Client: The target is a prolyl aminopeptidase from Actinomycetes, and the binder is a nanobody.

Target: MSHVHANGISLHVQEVSPAGEQTGTVVLIHGMASDSMASWFLTLAHPLAQAGLRVLLYDLRGHGRSERPATGYGLDTFVADLDALLDHWDVTGPVQLFGNSFGGTVAFAYAAYHPDRVAGLVAIESAPPTATWFARLKKRLGQARNGGFSAAGRGPLFARKLRDTSALLNDTSLAAELPASRLPAPELISGISCPVLCLYGAESAVHELAPETEALLPQTETVIFPGARHTLLIDESDQVRSHVLRWLDRIPAR

Starting design: EVQLVESGGGLVQPGGSLRLSCAASGFISNILMMAWYRQAPGKGRELVAGISDDGDIVYADSVKGRFTISRDNAKNTLYLQMNSLRPEDTAVYYCAALRQLPGTIRLEYHWGQGTLVTVSS

A model of the two together, with the target as the first chain:
């Protein structure tokens, strides 16, 4: 019942109803590898629902409780998943897309191909799908695939996360296929017209991509959190929530 | 459906400690996260600490390093160890659980009735 057959696979989906009258819709997109929709439960799902948004969540293909096919991990396939899920959710108006890490890249890619479907975009520790970002992504996936991680001294939930991550990186085409994706032309990325909020940790190298993002998307509001790392969504959840909610109050469409 | 019962609140001096407990009962399958929220007089309800079924843990900035959340899955009990308490920690503390409704994709937040913590000289 929490799974939807979309774009040829079974995707795990969840919804949090808005408090009071619905004022908009947001899709929350988690990051790569060991992440899932659960990172949003502790952080933004409740505050966004309290702000009147219908909150939609899914596990990316290969992640969490979604199907892990052996192949089909190009960027365009992740975008098609989102498009199919919006049809399933019967979402006809523009939506907010909030993405963490790779989930933000999916959000940017979707908005580049479907700019009229996106009312606003929040990217946390993320970047548009540029050659620069995908070169870094290739390096990160190679390191994760080759890195041995031990569950020794860790709990059974951490051990399960490591097994699932290992299965994704080693038993599927993701680590090879995703970095080789066809990327949207920079002109399509620049065609994104909705408001954009980008949040970065100062101690993470991802903020080094902010100048390229700002050049492609001059409307972007950039916030860099002192002392914060790539795990910004979890580690700095109070400040992330505050910046996101204030940004939502300032933008014209929700 | 799901019942959440908090305990362990009380009056404590600044610098003291308390341990809150929240026992979950009823239909407790498919709980995806549990959390402590608090509401001070005249303020909105705010997250204090939360823990997901994936093991991720979040703390509010105001309590980091002082409070520790933990969960005993066998007993379906959530705990909050509160150390180095300050007058601004005075609030009603609520246990929350996020649960998937059977037969739907919808998630629902369930709340306890709250336990009062007063930090005063």
């Amino acid at each position: 019942m929490s799974h939807v057959h979309a774009n040829g696979i079974s995707l795990h989906v969840q919804e949090v109803s808005p408090a009071g009258e619905q004022t908009g819709t947001v899709v929350l997109i988690h990051g790569m590898a060991s992440d899932s929709m659960a990172s949003w439960f502790l952080t933004l799902a409740h505050p966004l629902a309290q702000a009147g948004l219908r909150v939609l969540l899914y596990d990316l293909r290969g992640h969490g409780r979604s199907e892990r096919p052996a192949t089909g991990y190009g960027l365009d396939t992740f975008v098609a998943d989102l498009d199919a899920l919006l049809d399933h959710w019967d979402v006809t108006g523009p939506v907010q897309l909030f993405g963490n890490s790779f989930g933000g890249t999916v959000a940017f890619a979707y908005a580049a191909y479907h700019p009229d479907r996106v009312a606003g975009l929040v990217a946390i520790e993320s970047a548009p799908p540029t050659a620069t970002w995908f070169a870094r992504l290739k390096k990160r996936l190679g390191q994760a695939r080759n890195g041995g991680f031990s569950a020794a001294g860790r709990g059974p939930l951490f051990a399960r996360k490591l097994r699932d991550t290992s299965a994704l990186l080693n038993d599927t085409s993701l680590a090879a296929e995703l970095p080789a994706s066809r990327l949207p032309a920079p002109e399509l990325i620049s065609g994104i017209s909705c408001p954009v909020l980008c949040l970065y940790g100062a101690e993470s190298a991802v903020h080094e991509l902010a100048p390229e993002t700002e050049a492609l998307l001059p409307q972007t509001e950039t916030v860099i959190f002192p002392g914060a790392r790539h795990t910004l969504l979890i580690d700095e959840s109070d400040q992330v929530r505050s910046h996101v909610l204030r940004w939502l109050d300032r933008i014209p469409a929700r | 459906e799901v019942q959440l019962v908090e305990s362990g609140g009380g009056l404590v001096q600044p610098g003291g400690s308390l341990r809150l407990s929240c026992a979950a009962s009823g239909f407790i399958s498919n709980i995806l996260m549990m959390a402590w929220y608090r509401q001070a007089p005249g303020k909105g309800r705010e997250l204090v600490a939360g823990i997901s079924d994936d093991g991720d843990i979040v703390y509010a900035d105001s309590v980091k390093g002082r409070f520790t959340i933990s969960r005993d899955n066998a007993k379906n009990t959530l705990y909050l160890q509160m150390n180095s308490l300050r007058p601004e920690d005075t609030a009603v503390y609520y246990c929350a659980a996020l649960r998937q409704l059977p037969g739907t994709i919808r998630l629902e937040y369930h709340w306890g009735q709250g336990t009062l913590v007063t930090v005063s000289s």

How does the design sit?

Consultant: All structures here, and all verdicts on binding, are computed rather than measured. Numbering runs sequentially along each chain, not by an antibody scheme.

The binder's Leu32, Met33, Val58, Leu98 and Leu107 cover a hydrophobic patch around target Phe41 and Leu42. Its Tyr37, Tyr109 and Trp111 gather around target His46, while its CDR3 loop makes backbone hydrogen bonds with a target strand at Glu15.

Client: What does D54N do? In CDR2, Asp54 hydrogen-bonds to target Ser36.

Consultant: Predicted affinity is about the same, so the parent sequence stays. Asparagine keeps that bond, suggesting that it needs no negative charge.

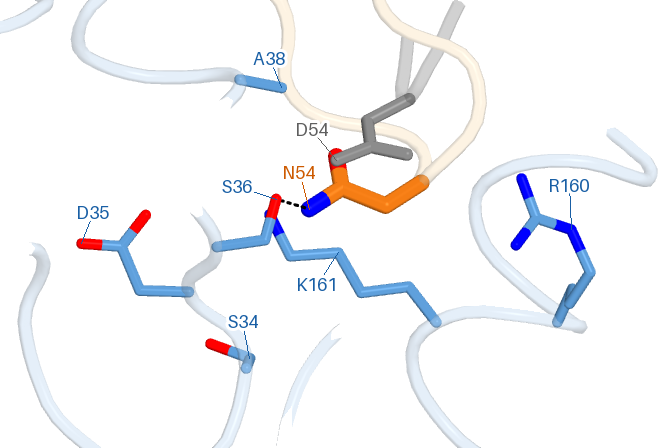
D54N, with the old side chain gray, the new one orange, and target residues including Ser36 and Arg160 blue. Dashes in these pictures mark polar contacts in a single prediction; the discussion ignores those that don't recur across predictions.

Client: And G50E? Gly50, also in CDR2, just grazes target Leu42.

Consultant: This mutant scores far below the parent sequence and has no reliable pose. Glutamate probably crowds the hydrophobic patch and buries a charge there.

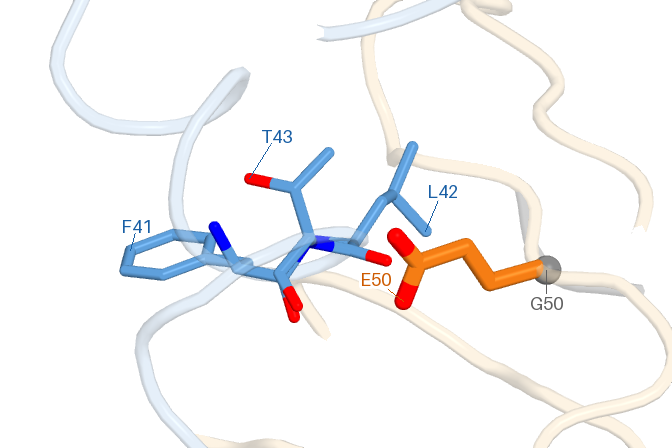
G50E overlaid on the parent pose, near target Phe41, Leu42 and Thr43.

Client: How about V58N with Q100E? Val58 rests against target Leu42 and Ile234, and Gln100 in CDR3 hydrogen-bonds to target Gln14.

Consultant: The pair is predicted to impair binding, and its placement is uncertain. Either the lost hydrophobic contact or the added charge could be responsible.

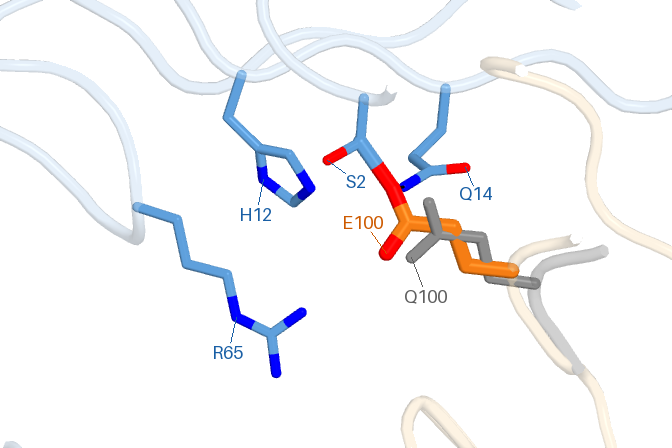
Q100E with target Ser2, His12, Gln14 and Arg65.

Client: What of S52G with T104I? Ser52 in CDR2 contacts target Leu42, and Thr104 in CDR3 brushes target Met1 and Ser2.

Consultant: This is expected to be a much weaker binder. No dependable pose emerges, and the two effects can't be separated.

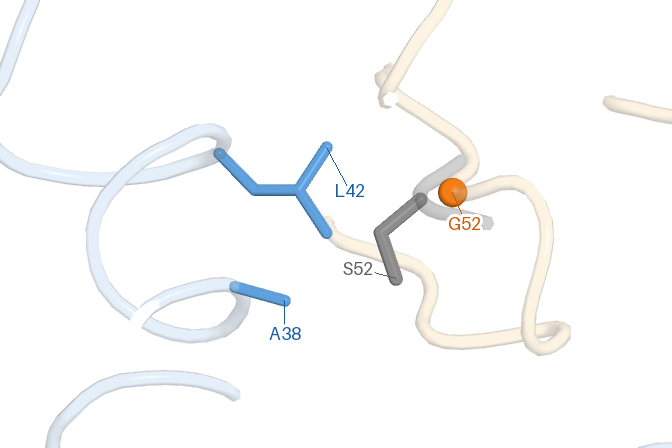
S52G overlaid on the parent pose, beside target Ala38 and Leu42.

Client: Suppose S52G comes with D53P? Asp53 forms a salt bridge with target Arg65.

Consultant: That scores about level with the parent sequence and isn't kept. The pose shifts: Gly52 and Pro53 only skim target Ala38 and Arg65, while framework Tyr37 and Leu47 reach target Leu42, perhaps compensating. Glycine's acceptance here casts suspicion on T104I in the previous mutant, without proving it responsible.

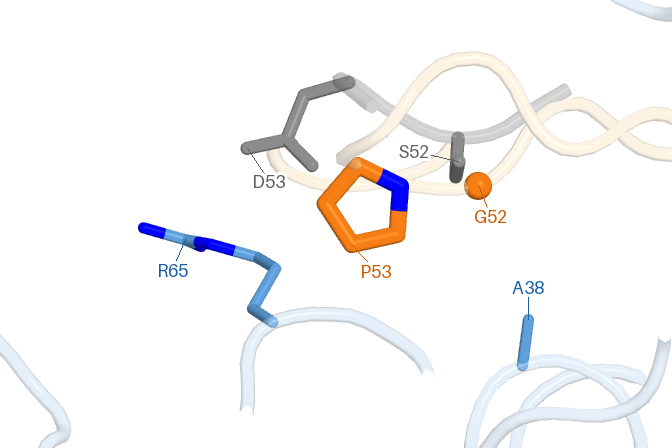
D53P and S52G near target Ala38 and Arg65, with the old binder overlaid on the new pose.

Client: And G103N? Gly103 in CDR3 has only a glancing contact with target Met1.

Consultant: The calculation disfavors it and finds no convincing pose. The loop may need a backbone shape that glycine adopts more easily.

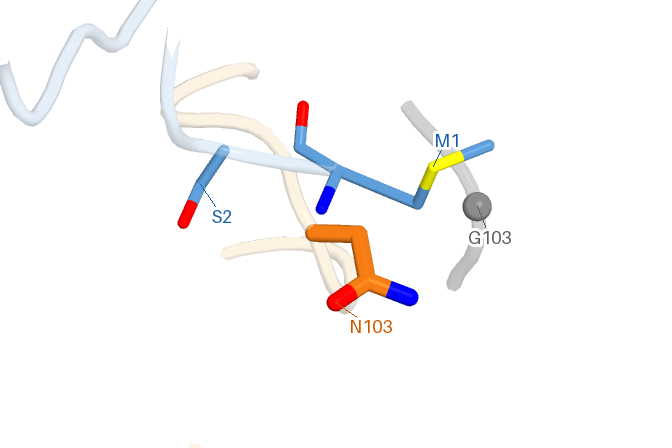
G103N overlaid on the parent pose, by target Met1 and Ser2.

Client: What about G50F with L107Y? Gly50 borders target Leu42, and Leu107 lies against target Gln14, Val16 and Phe41.

Consultant: Predicted affinity is far lower, with no trustworthy pose. Either ring could overfill its space. Both larger residues at position 50 accompany steep losses, hinting at little room there.

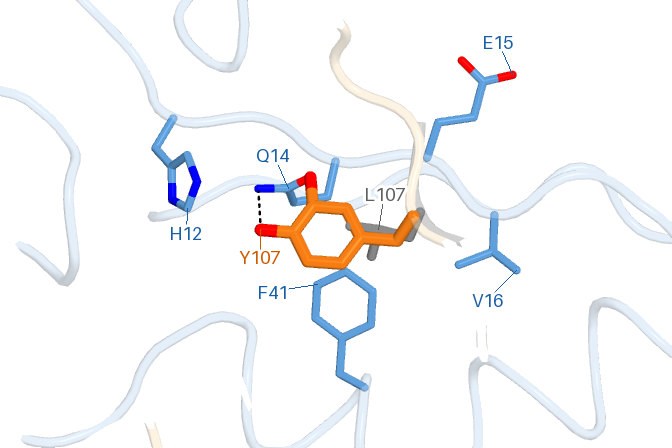
L107Y among target Gln14, Glu15, Val16 and Phe41.

Client: And L98F? Leu98 in CDR3 leans on target Phe41.

Consultant: Binding is predicted to change little, so leucine stays. Phenylalanine reaches both target Phe41 and Leu42, but binder Leu32 loses its contact with Phe41, so the changes may cancel.

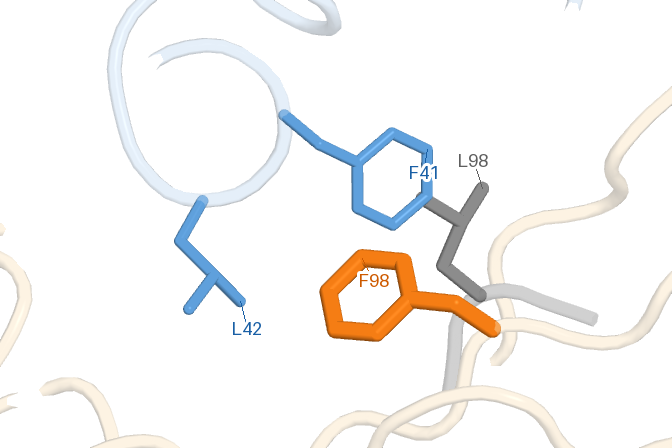
L98F beside target Phe41 and Leu42.

Client: What does D54L do, given Asp54's hydrogen bond to target Ser36?

Consultant: The calculation has no clear preference, and the parent sequence stands. Leucine gives up that bond and rests on target Arg65, while binder Lys64 gains a salt bridge with target Asp235. The hydrogen bond appears replaceable.

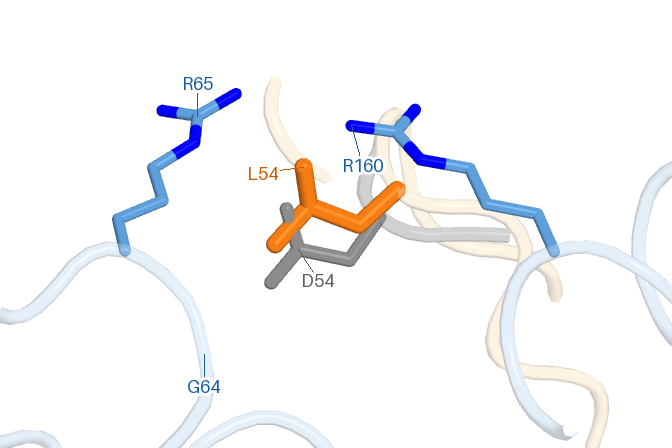
D54L near target Arg65 and Arg160, with the old binder overlaid on the new pose.

Client: How about I105S? Ile105 in CDR3 touches target Ser2, Val13 and Glu15, and pairs with the Glu15 backbone.

Consultant: It scores far above the parent sequence and replaces it. Serine keeps the backbone bond and the Val13 contact. The contacts alone don't explain the gain, though a small polar residue may suit this strand edge better than a bulky hydrophobic one.

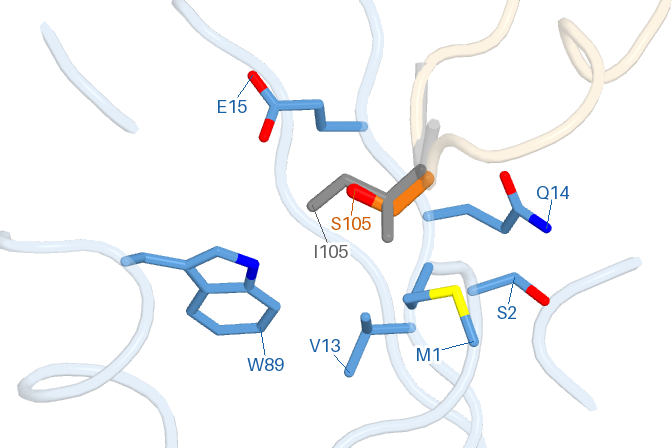
I105S with target Ser2, Val13, Gln14 and Glu15.

Client: On that background, what does Q100H do? Gln100 hydrogen-bonds to target Ser2 and Gln14.

Consultant: It is predicted to impair binding severely. Histidine loses both bonds and scarcely reaches Gln14. Its rigid ring probably can't place polar atoms where glutamine's flexible amide does.

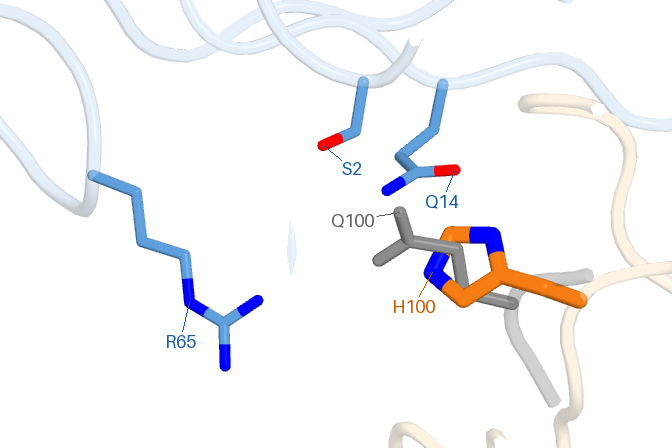
Q100H near target Ser2, Gln14 and Arg65.

Client: And G50E with S105K? Gly50 sits by target Leu42, while Ser105 meets target Val13 and Glu15.

Consultant: The pair is strongly disfavored by the calculation and has no settled pose. G50E alone causes a large drop in the starting design, so this says little about lysine.

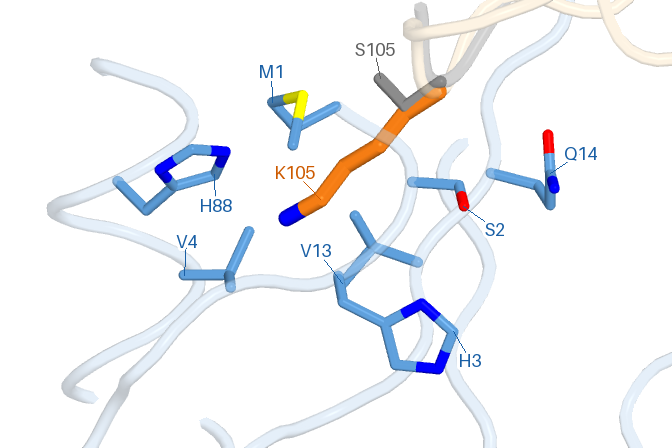
S105K overlaid on the parent pose, near target Ser2, Val13 and Gln14.

Client: What about D54E? In this parent sequence, Asp54 hydrogen-bonds to target Ser36, touches Ala38 and forms a salt bridge with Arg160.

Consultant: Predicted affinity is higher, and the edit carries forward. Glutamate keeps the first two contacts but lacks the salt bridge in this model, so the contacts leave the gain unexplained. Its extra reach may allow a more relaxed fit.

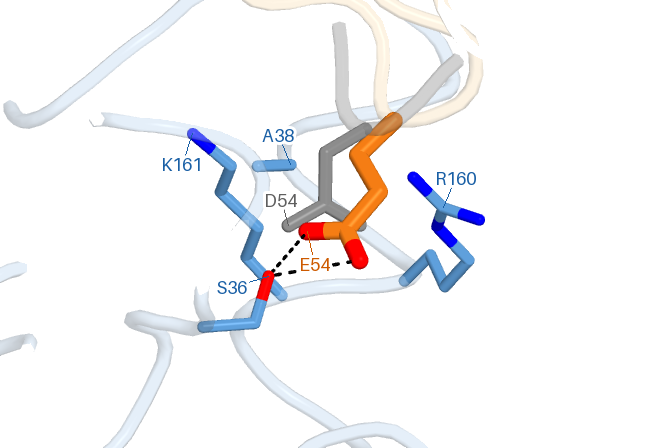
D54E with target Ser36, Ala38, Arg160 and Lys161.

Client: And S52V with R106K? Ser52 contacts target Leu42, and Arg106 in CDR3 lies along target Glu15.

Consultant: This mutant is expected to be a stronger binder, and both edits are kept. Valine touches target Ala38 as well as Leu42, while lysine stays against Glu15. Binder Glu54 leaves target Ser36 and Ala38, and the framework gains hydrogen bonds to target Leu42 and Arg241. Fuller hydrophobic packing is a plausible reason, but neither edit is tested alone.

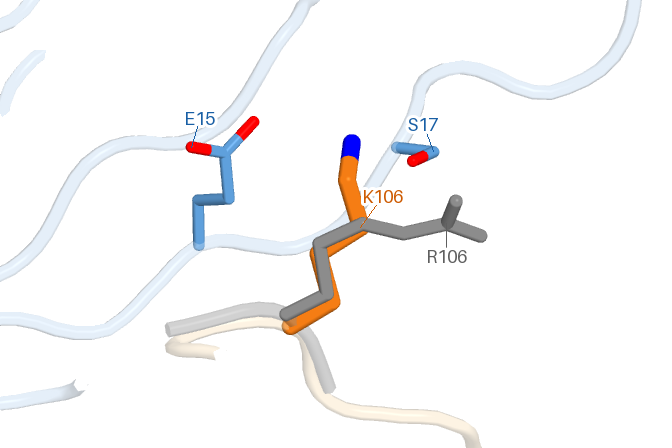
R106K beside target Glu15 and Ser17.

Client: What does Y109W do? Tyr109 in CDR3 rests on target Val16 and His46 and hydrogen-bonds to the backbone of target Phe41.

Consultant: It scores far below the parent sequence. Tryptophan touches Phe41 and His46 but loses Val16 and the hydrogen bond. The site probably suits tyrosine's smaller ring and hydroxyl.

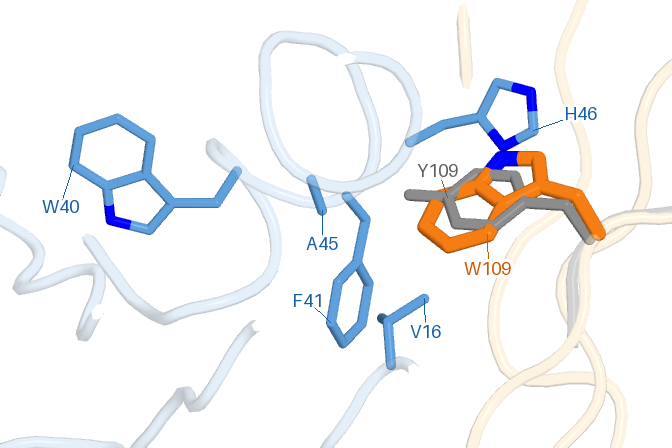
Y109W among target Val16, Phe41 and His46.

Client: Which design ranks highest overall?

Consultant: The one carrying S52V, D54E, I105S and R106K. Its predicted affinity is far higher than the starting design's, and its interface is modelled with confidence.

Final design: EVQLVESGGGLVQPGGSLRLSCAASGFISNILMMAWYRQAPGKGRELVAGIVDEGDIVYADSVKGRFTISRDNAKNTLYLQMNSLRPEDTAVYYCAALRQLPGTSKLEYHWGQGTLVTVSS

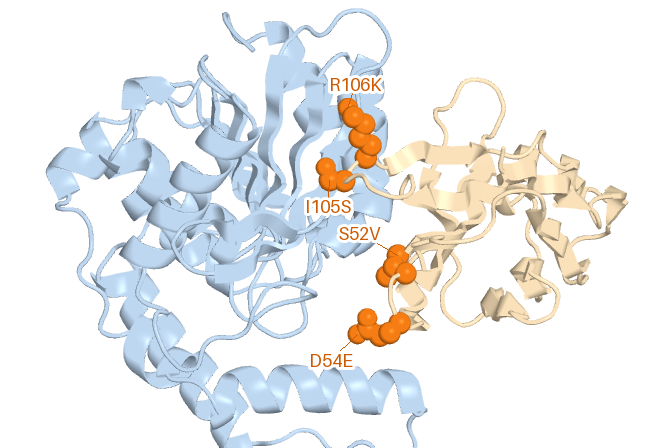
The final complex, with the target pale blue, the binder pale orange and side chains that differ from the start as orange spheres.

Client: So what does this target want from a binder?

Consultant: The predictions favor hydrophobic cover for target Phe41 and Leu42, supplied by binder Leu32, Met33, Leu47, Val52, Val58, Leu98 and Leu107. Binder Tyr109 and Trp111 flank target His46, with the tyrosine also bonding to the target backbone. Along the target strand, they favor backbone pairing from binder positions 105 and 107, serine over isoleucine at 105, and glutamine at 100 to bond with target Gln14.

Binder position 54 tolerates varied side chains, but glutamate ranks best and forms a salt bridge with target Arg160 in the final model. The calculations argue against replacing the binder's Gly50 or Gly103, and against histidine at 100 or tryptophan at 109. V58N, Q100E, T104I, S105K and L107Y appear only in disfavored pairs, so their individual effects remain uncertain.